Shaping a minibinder against a DUF1249 protein

The target is a DUF1249 domain-containing protein from Alteromonadaceae, and the sequence shown may be one domain of it. The binding site combines a helical face, neighboring strands and a loop rich in hydrophobic residues.

Target sequence: MHKKNPIKRKYVPHLPSLLAMGEHNYGKLMMLLPEVDEVNLQYEFSINETLTYRIVIKDAARYTTTVDIAQVAKNLPKFLLPSLTVRLYHDVRSAEVLAAQNIGRIKASYDYPNLHMHQKNEKFMVNVFLTEWLTFCMQHQP

Starting binder, a helical miniprotein of 74 residues: GLDEWLRRVREAFEADPSARGDLPAVVRNARFIFEMVFILGEPLSEEEKREARRKLEALLRELRERKEELEREQ

Predicted complex (target, then binder):
């Protein structure tokens, strides 16, 4: 099909890219977390004496697991320690970032009808941040 | 909001000698949380985002200058 409209800015990655990222992050999390069925299980990844990332199982249900991924440091107050709340959907093997800093302003779902296409860049970037964090944790796995 | 959060960052920096000694960690963490909470987590216009970034960078510059000042006093 020829372009018949004024050229919009470059094509932004769409739903398939977001789905792929969610599946990618699910895989990474499952590699880091051999057991996800017990609430309050904790996994720590120490980078150096002052930088540790902790993943805590916050909720475990038949088809979903919710985790908090947070930086732990003694020299900073909690509001300056990054955290993400992530839900694993085991039936579809996908991960979704639900909140940062325990503030639920990040949309909780990938919209499979394309009603929110203009918001895809923001959700994509949240998943990129998660991927980078998980990659870092995998390189420092105890 | 953002203005209150920025105030808390400044206050935490001033109150804690450990935070002053690890300014790179404060800067890195503040940038991450700012992006996740105030840029990606709020329905801001592009103009509002630009103003928010300006406020953050002003604070971070202020903290760097304050750290240098405190180091000269030692």
């Amino acid at each position: 099909m020829h372009k018949k409209n004024p050229i919009k800015r470059k094509y932004v990655p769409h739903l398939p890219s977001l789905l792929a990222m969610g599946e990618h992050n699910y895989g990474k999390l499952m590699m880091l977390l051999p057991e996800v069925d017990e609430v309050n299980l904790q996994y720590e990844f120490s980078i150096n004496e002052t930088l540790t990332y902790r993943i805590v199982i916050k909720d475990a249900a038949r088809y979903t697991t919710t985790v908090d991924i947070a930086q732990v440091a003694k020299n900073l107050p909690k509001f300056l320690l990054p955290s993400l709340t992530v839900r694993l959907y085991h039936d579809v093997r996908s991960a979704e970032v639900l909140a940062a800093q325990n503030i639920g302003r990040i949309k909780a779902s990938y919209d499979y009808p394309n009603l929110h296409m203009h918001q895809k860049n923001e959700k994509f970037m949240v998943n990129v941040f998660l991927t980078e964090w998980l990659t870092f944790c995998m390189q420092h796995q105890p | 909001g953002l203005d209150e959060w920025l105030r808390r960052v400044r206050e935490a920096f001033e109150a804690d000698p450990s935070a002053r000694g690890d300014l790179p960690a404060v800067v890195r963490n503040a940038r991450f949380i700012f992006e996740m909470v105030f840029i990606l987590g709020e329905p801001l216009s592009e103009e509002e985002k630009r103003e928010a970034r300006r406020k953050l960078e002003a604070l971070l510059r202020e903290l760097r200058e304050r750290k240098e000042e405190l180091e000269r006093e030692q």

All structures and outcomes here come from computation, and none from experiment. Each round changes the current lead, initially the starting binder, and is compared with it. Residues belong to the binder unless identified as the target's.

At the start, the first helix lies along the target loop bearing Phe79 and Leu80. The second runs from target Asn75 past Pro82 to Phe129, and the loop after it reaches target Glu122.

1. What happens with S18D in the second helix and G41P in the following loop? Predicted affinity is far lower. Ser18 rests against target Asn75, Gly41 has no regular partner, and the variant cannot be placed reliably. The new charge or proline's restricted backbone could be responsible.

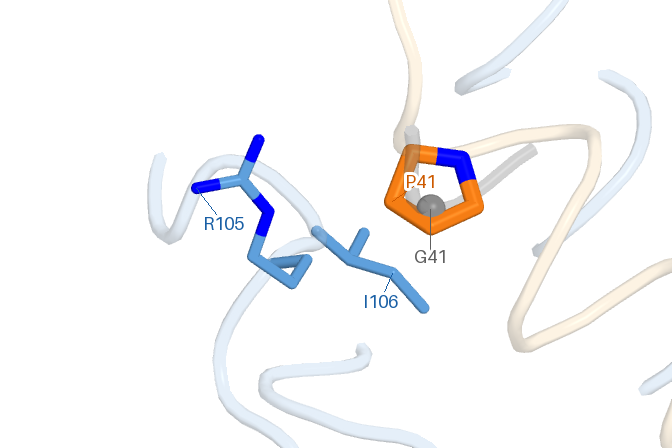
G41P near target Arg105 and Ile106, with the variant overlaid on the earlier pose; in close-ups, old side chains are gray, new ones orange and target residues blue. These views use one predicted model apiece and draw its polar contacts as dashes; the text goes by what most predictions agree on, which may be fewer bonds.

2. How does the loop change L40A fare alone? Predicted binding is greatly reduced. Leu40 lies against target Glu122 and Phe129, and with alanine no dependable binding position emerges. In this starting design, leucine's bulk probably helps hold that end of the interface.

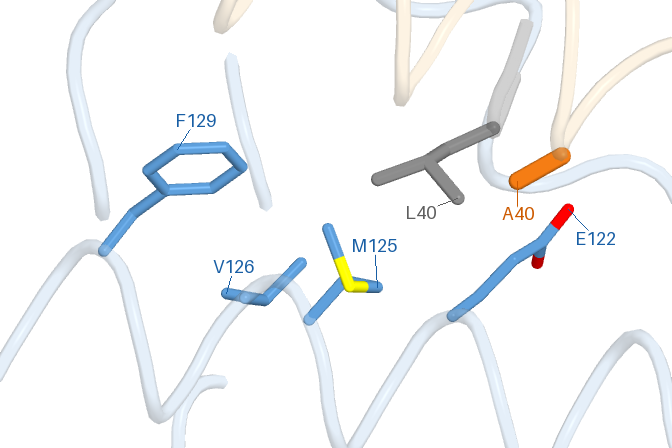
L40A beside target Glu122, Met125, Val126 and Phe129.

3. What if L40A comes with D22N in the second helix? Predicted affinity is higher, and this variant becomes the current lead. The binder shifts: Asp22's hydrogen bond to target Asn75 gives way to bonds from Asn22 to target Asn48 and Thr50. Ala40 touches only target Glu122, while Ser18 bonds to target Asn75 and Val26 meets target Leu76. Since L40A alone loses, D22N makes the difference, perhaps because an amide can both donate and accept hydrogen bonds.

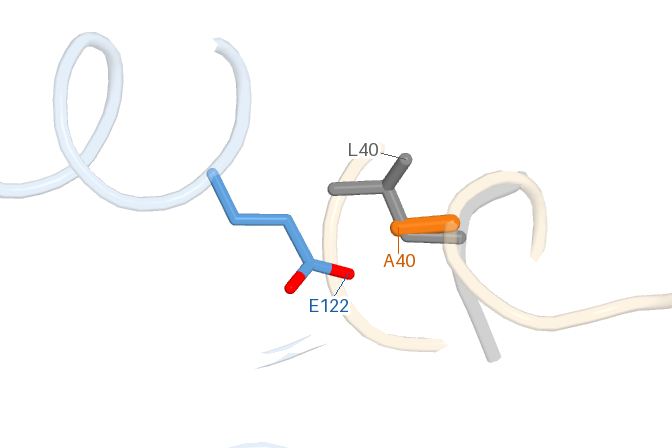
L40A beside target Glu122, with the old binder overlaid on the new pose.

4. What comes of F32W and I33W, midway along the second helix? Predicted affinity is much lower. Phe32 sits among target Pro82, Ala100, Val126 and Phe129, while Ile33 meets target Leu80 and Ile103. The variant finds no convincing placement, possibly because adjacent tryptophans crowd this hydrophobic patch.

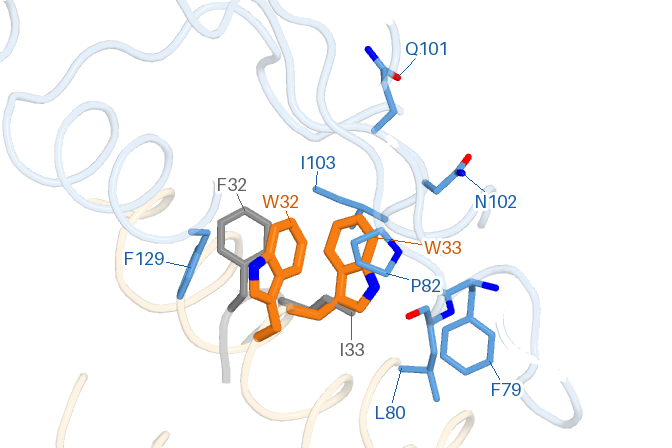
F32W and I33W among target Leu80, Pro82, Ile103 and Phe129.

5. How does the design respond to F13L in the first helix and E42R in the loop? Predicted binding is improved, and both changes join the current lead. Neither original residue has a consistent target partner; Leu13 now grazes target Leu80, and Arg42 remains free. Ser18 gains a backbone hydrogen bond to target Asn75, and Asn22 also bonds to that residue. The benefit may be indirect and cannot be assigned to either change.

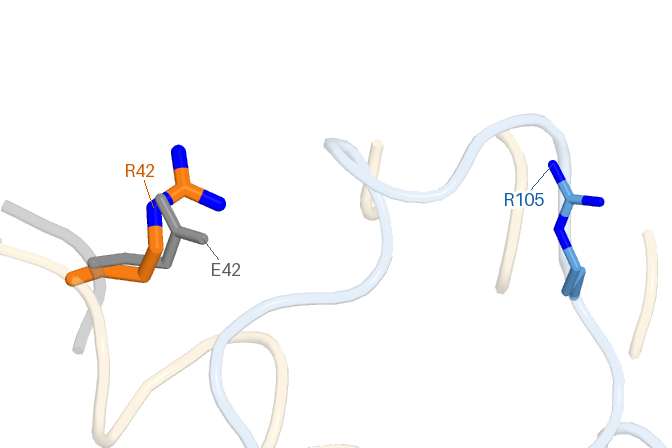
E42R near target Arg105.

6. What does F32L do? It leaves predicted affinity far lower. The binder shifts, and leucine keeps target Pro82 and Phe129 but trades target Ala100 and Val126 for Trp133. Hydrophobicity alone seems insufficient here; phenylalanine's flat ring probably fills the space better.

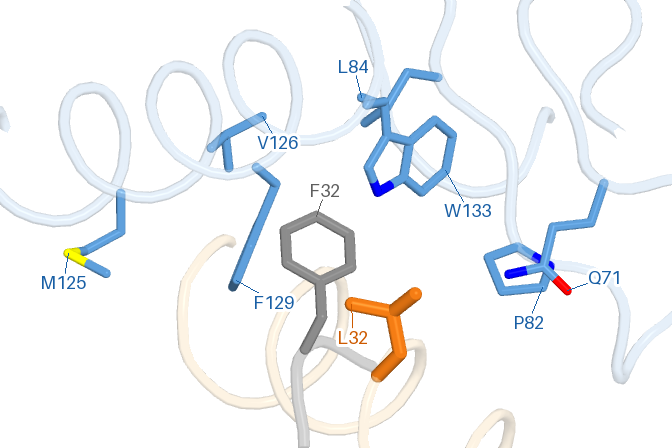
F32L among target Pro82, Val126, Phe129 and Trp133.

7. What follows from R28I and F32R, a helical turn apart? Predicted binding is sharply reduced. Arg28 leans on target Phe136 and Phe32 fills its hydrophobic patch, whereas the variant's position is uncertain. Burying a charge at position 32 is a plausible cause, although R28I may contribute.

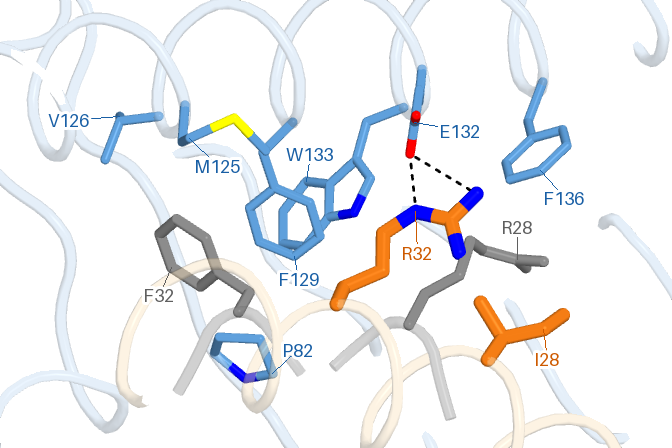
F32R and R28I near target Pro82, Phe129, Trp133 and Phe136.

8. Do R28M and V37S, both in the second helix, make a difference? Predicted binding is essentially unchanged, so the current lead stays. Met28 extends arginine's contact with target Phe136 to Phe129, Glu132 and Trp133. Val37 has no lasting contact, and Ser37 only brushes target Tyr110. Broader contact brings no net gain in this pairing.

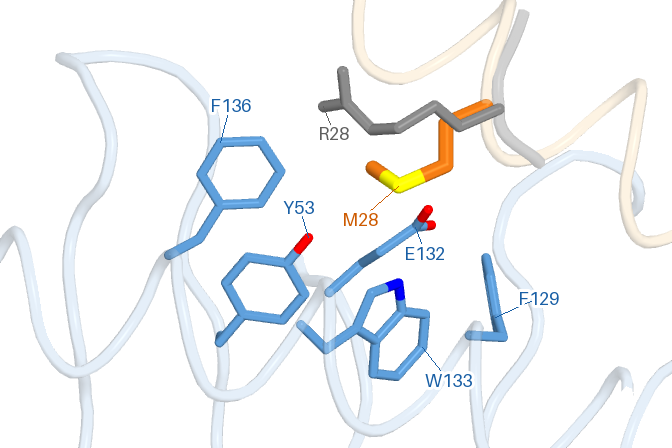
R28M beside target Phe129, Glu132, Trp133 and Phe136.

9. What is the effect of E35G, late in the second helix? Predicted affinity is considerably lower. Glu35 rests against target Met125, while glycine scarcely reaches target Phe129. The binder shifts, and despite new contacts from Ile33 and Met36, Phe32 loses target Val126 and Val26 loses target Leu76. Glycine removes the side chain and may also loosen the helix.

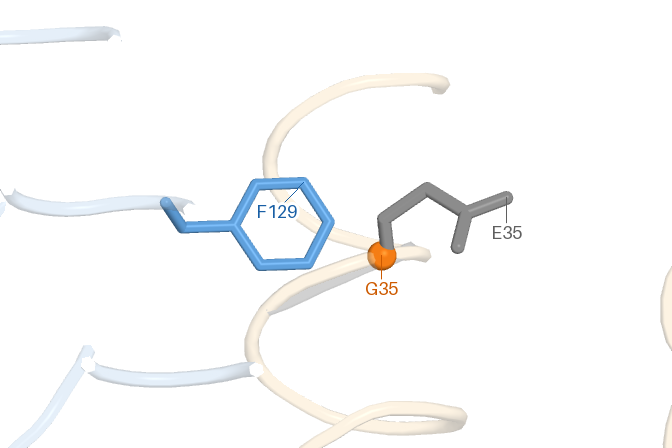
E35G near target Phe129, with the old binder overlaid on the new pose.

10. How do R8Y and V9A play out in the first helix? The pair gives much lower predicted affinity. Tyr8 keeps arginine's contact with target Phe79, but Ala9 touches target Leu80 in place of valine's Phe79. Trp5 gains contacts with this target loop, while Ala12 loses target Pro77. Less bulk at position 9 may seat the helix poorly, though tyrosine could share the blame.

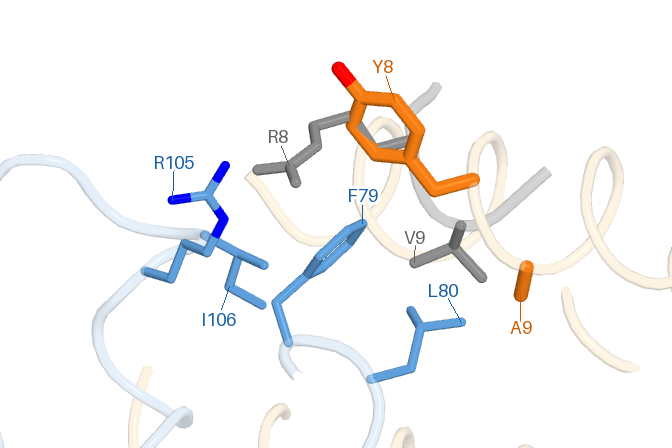
R8Y and V9A beside target Phe79 and Leu80.

11. And what about V9M? Predicted binding is about the same, and Val9 is retained. Methionine lies against target Leu80 instead of Phe79, exchanging one hydrophobic partner for its neighbor. Alanine makes the same exchange, so that switch alone seems unlikely to explain the previous round.

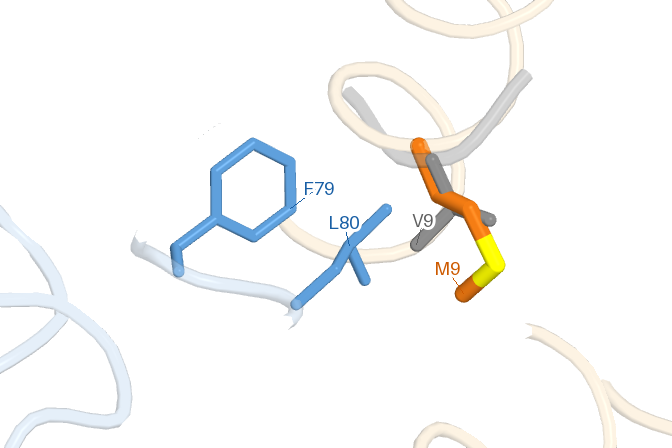
V9M beside target Phe79 and Leu80.

12. What does L13E bring to the first helix? Predicted affinity is far lower. Leu13 only skims target Leu80, yet the glutamate variant has no trustworthy placement. So light a contact hardly explains the loss; a charge here may disturb the binder's own packing or suit the nonpolar surroundings poorly.

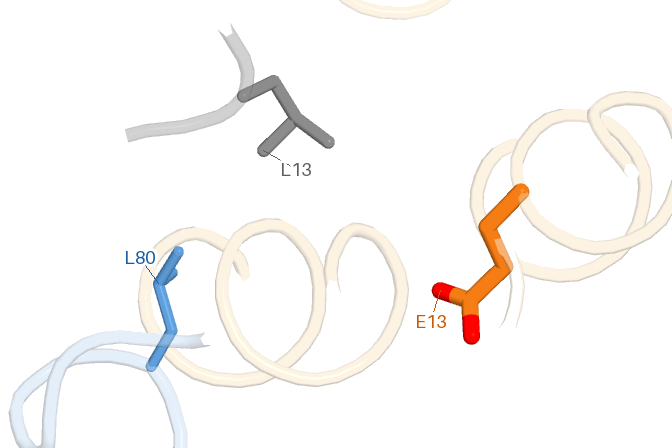
L13E near target Leu80, with the variant overlaid on the earlier pose.

13. What results from combining V9A with A40M? Predicted binding is heavily reduced. Ala9 makes only faint contact with target Phe79 and Leu80, and Met40 meets target Val126 instead of Glu122. The binder shifts, Ser18 and Asn22 lose hydrogen bonds to target Asn75, and Phe32 leaves target Val126. Both variants containing V9A lose, which casts suspicion on it without isolating it.

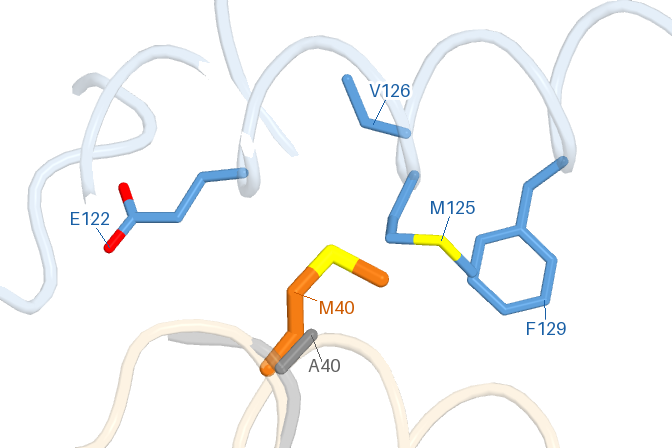
A40M near target Glu122 and Val126, with the old binder overlaid on the new pose.

14. Where do R8N in the first helix and A19V in the second leave the design? Its predicted affinity is much lower. Asn8 still meets target Phe79, but Val19 only glances off target Asn75 and Pro77, where alanine sits against Asn75. Asn22's bond to target Asn75 disappears. Asparagine may cover the ring less well than arginine, or branched valine may fit awkwardly.

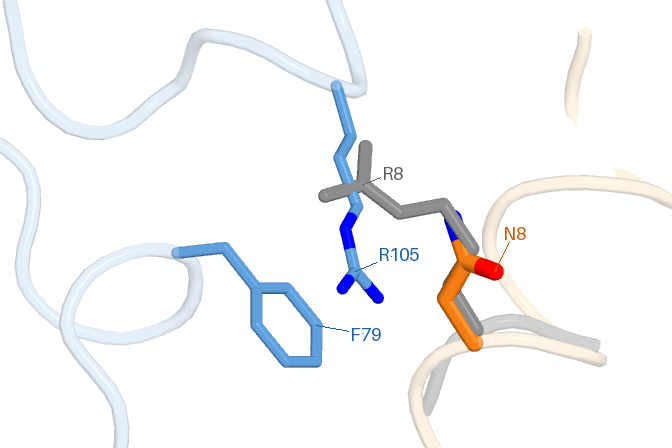
R8N near target Phe79 and Arg105, with the old binder overlaid on the new pose.

15. What happens with N29L in the middle of the second helix? Predicted binding is drastically reduced. Asn29 hydrogen-bonds to target Gln71 and the backbone of target Leu80 while touching target Pro82. Leucine is similar in size but cannot make those bonds, which probably explains why the variant cannot be positioned with confidence.

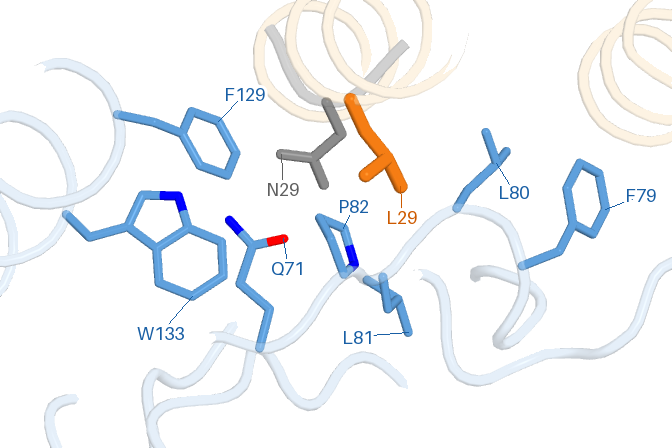
N29L near target Gln71, Leu80 and Pro82, with the variant overlaid on the earlier pose.

16. How does R20Y, early in the second helix, turn out? Predicted affinity is higher, making this the current lead. Neither arginine nor tyrosine holds a contact with the target. Elsewhere, Met36 gains target Met125 and Asn22 loses its bond to target Asn75, so that bond appears dispensable. These contacts do not clearly explain the gain.

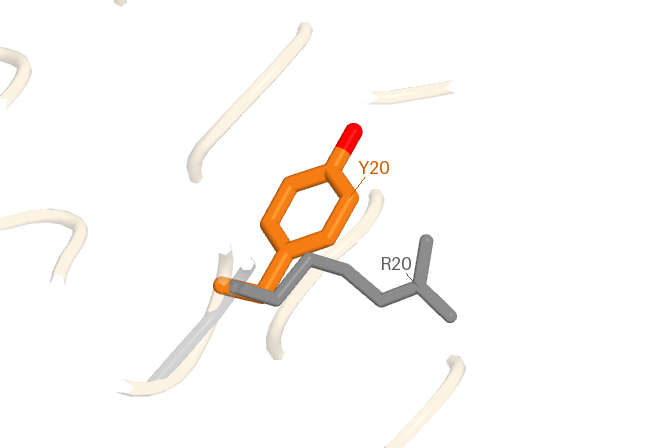
R20Y, with no target residue close enough to be drawn.

17. What about M36L and A40V, where the second helix runs into the loop? Predicted binding is effectively unchanged, and neither change is kept. Leu36 preserves methionine's contacts with target Ile103 and Met125 but loses target Glu122, which Val40 touches just as alanine does. This edge seems to tolerate modest nonpolar swaps.

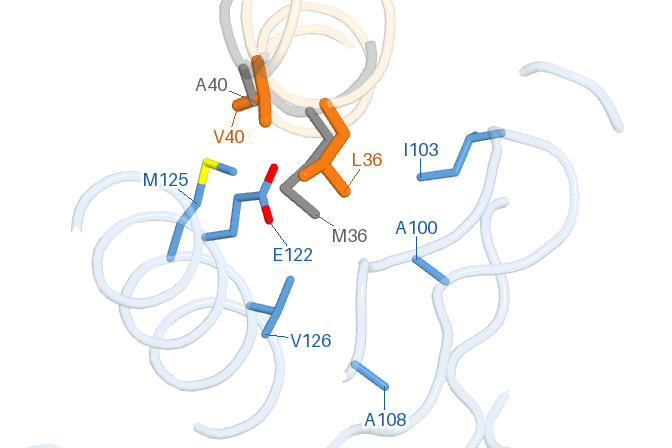
M36L and A40V near target Ile103, Glu122 and Met125.

18. What do F32Y and the loop change G41A do together? Predicted affinity is lower. The binder shifts, and Tyr32 keeps target Val126 and Phe129 but loses target Pro82 and Ala100. Ala41 lacks glycine's fleeting touch on target His118. The added hydroxyl may suit the hydrophobic patch poorly, or alanine may constrain the loop.

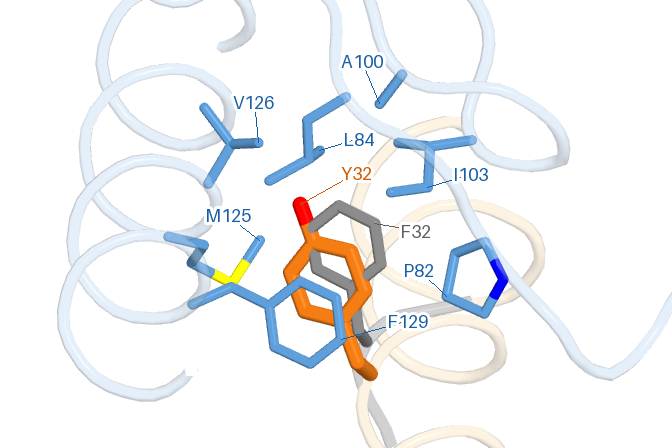
F32Y among target Pro82, Ala100, Val126 and Phe129.

The best design overall comes from round 16 and carries F13L, R20Y, D22N, L40A and E42R. Its predicted affinity is far higher than the starting binder's, and its interface is modelled with confidence.

Final sequence: GLDEWLRRVREALEADPSAYGNLPAVVRNARFIFEMVFIAGRPLSEEEKREARRKLEALLRELRERKEELEREQ

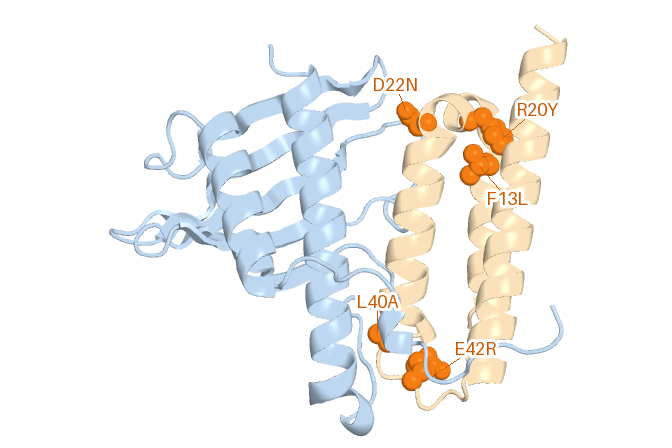
The final complex, with the target pale blue, the binder pale orange and side chains that differ from the start as orange spheres.

For this target, the predictions favor a second helix that combines a fitted hydrophobic center with polar anchors. Phe32 fills the patch formed by target Pro82, Ala100, Val126 and Phe129, and every variant replacing it fares worse. Asn29 supplies an amide for target Gln71 and the Leu80 backbone, and Asn22 supplies another for target Asn48 and Thr50. Nearby, small Ser18 and Ala19 sit against target Asn75.

Around that center, the predictions favor Trp5, Arg8 and a medium-sized hydrophobic residue at position 9 covering the target's Phe79 and Leu80 loop. Glu35 and a nonpolar residue at 36 meet target Met125, and a small residue at 40 works when Asn22 is present. Leu13, Tyr20 and Arg42 accompany predicted gains despite little or no direct contact.

The clearest things to avoid, by these predictions, are leucine at 29 or 32, glycine at 35, glutamate at 13, and alanine at 40 while Asp22 remains. Alanine at 9, proline at 41 and bulkier or charged residues at 32 are also suspect, though each is tested only alongside another change.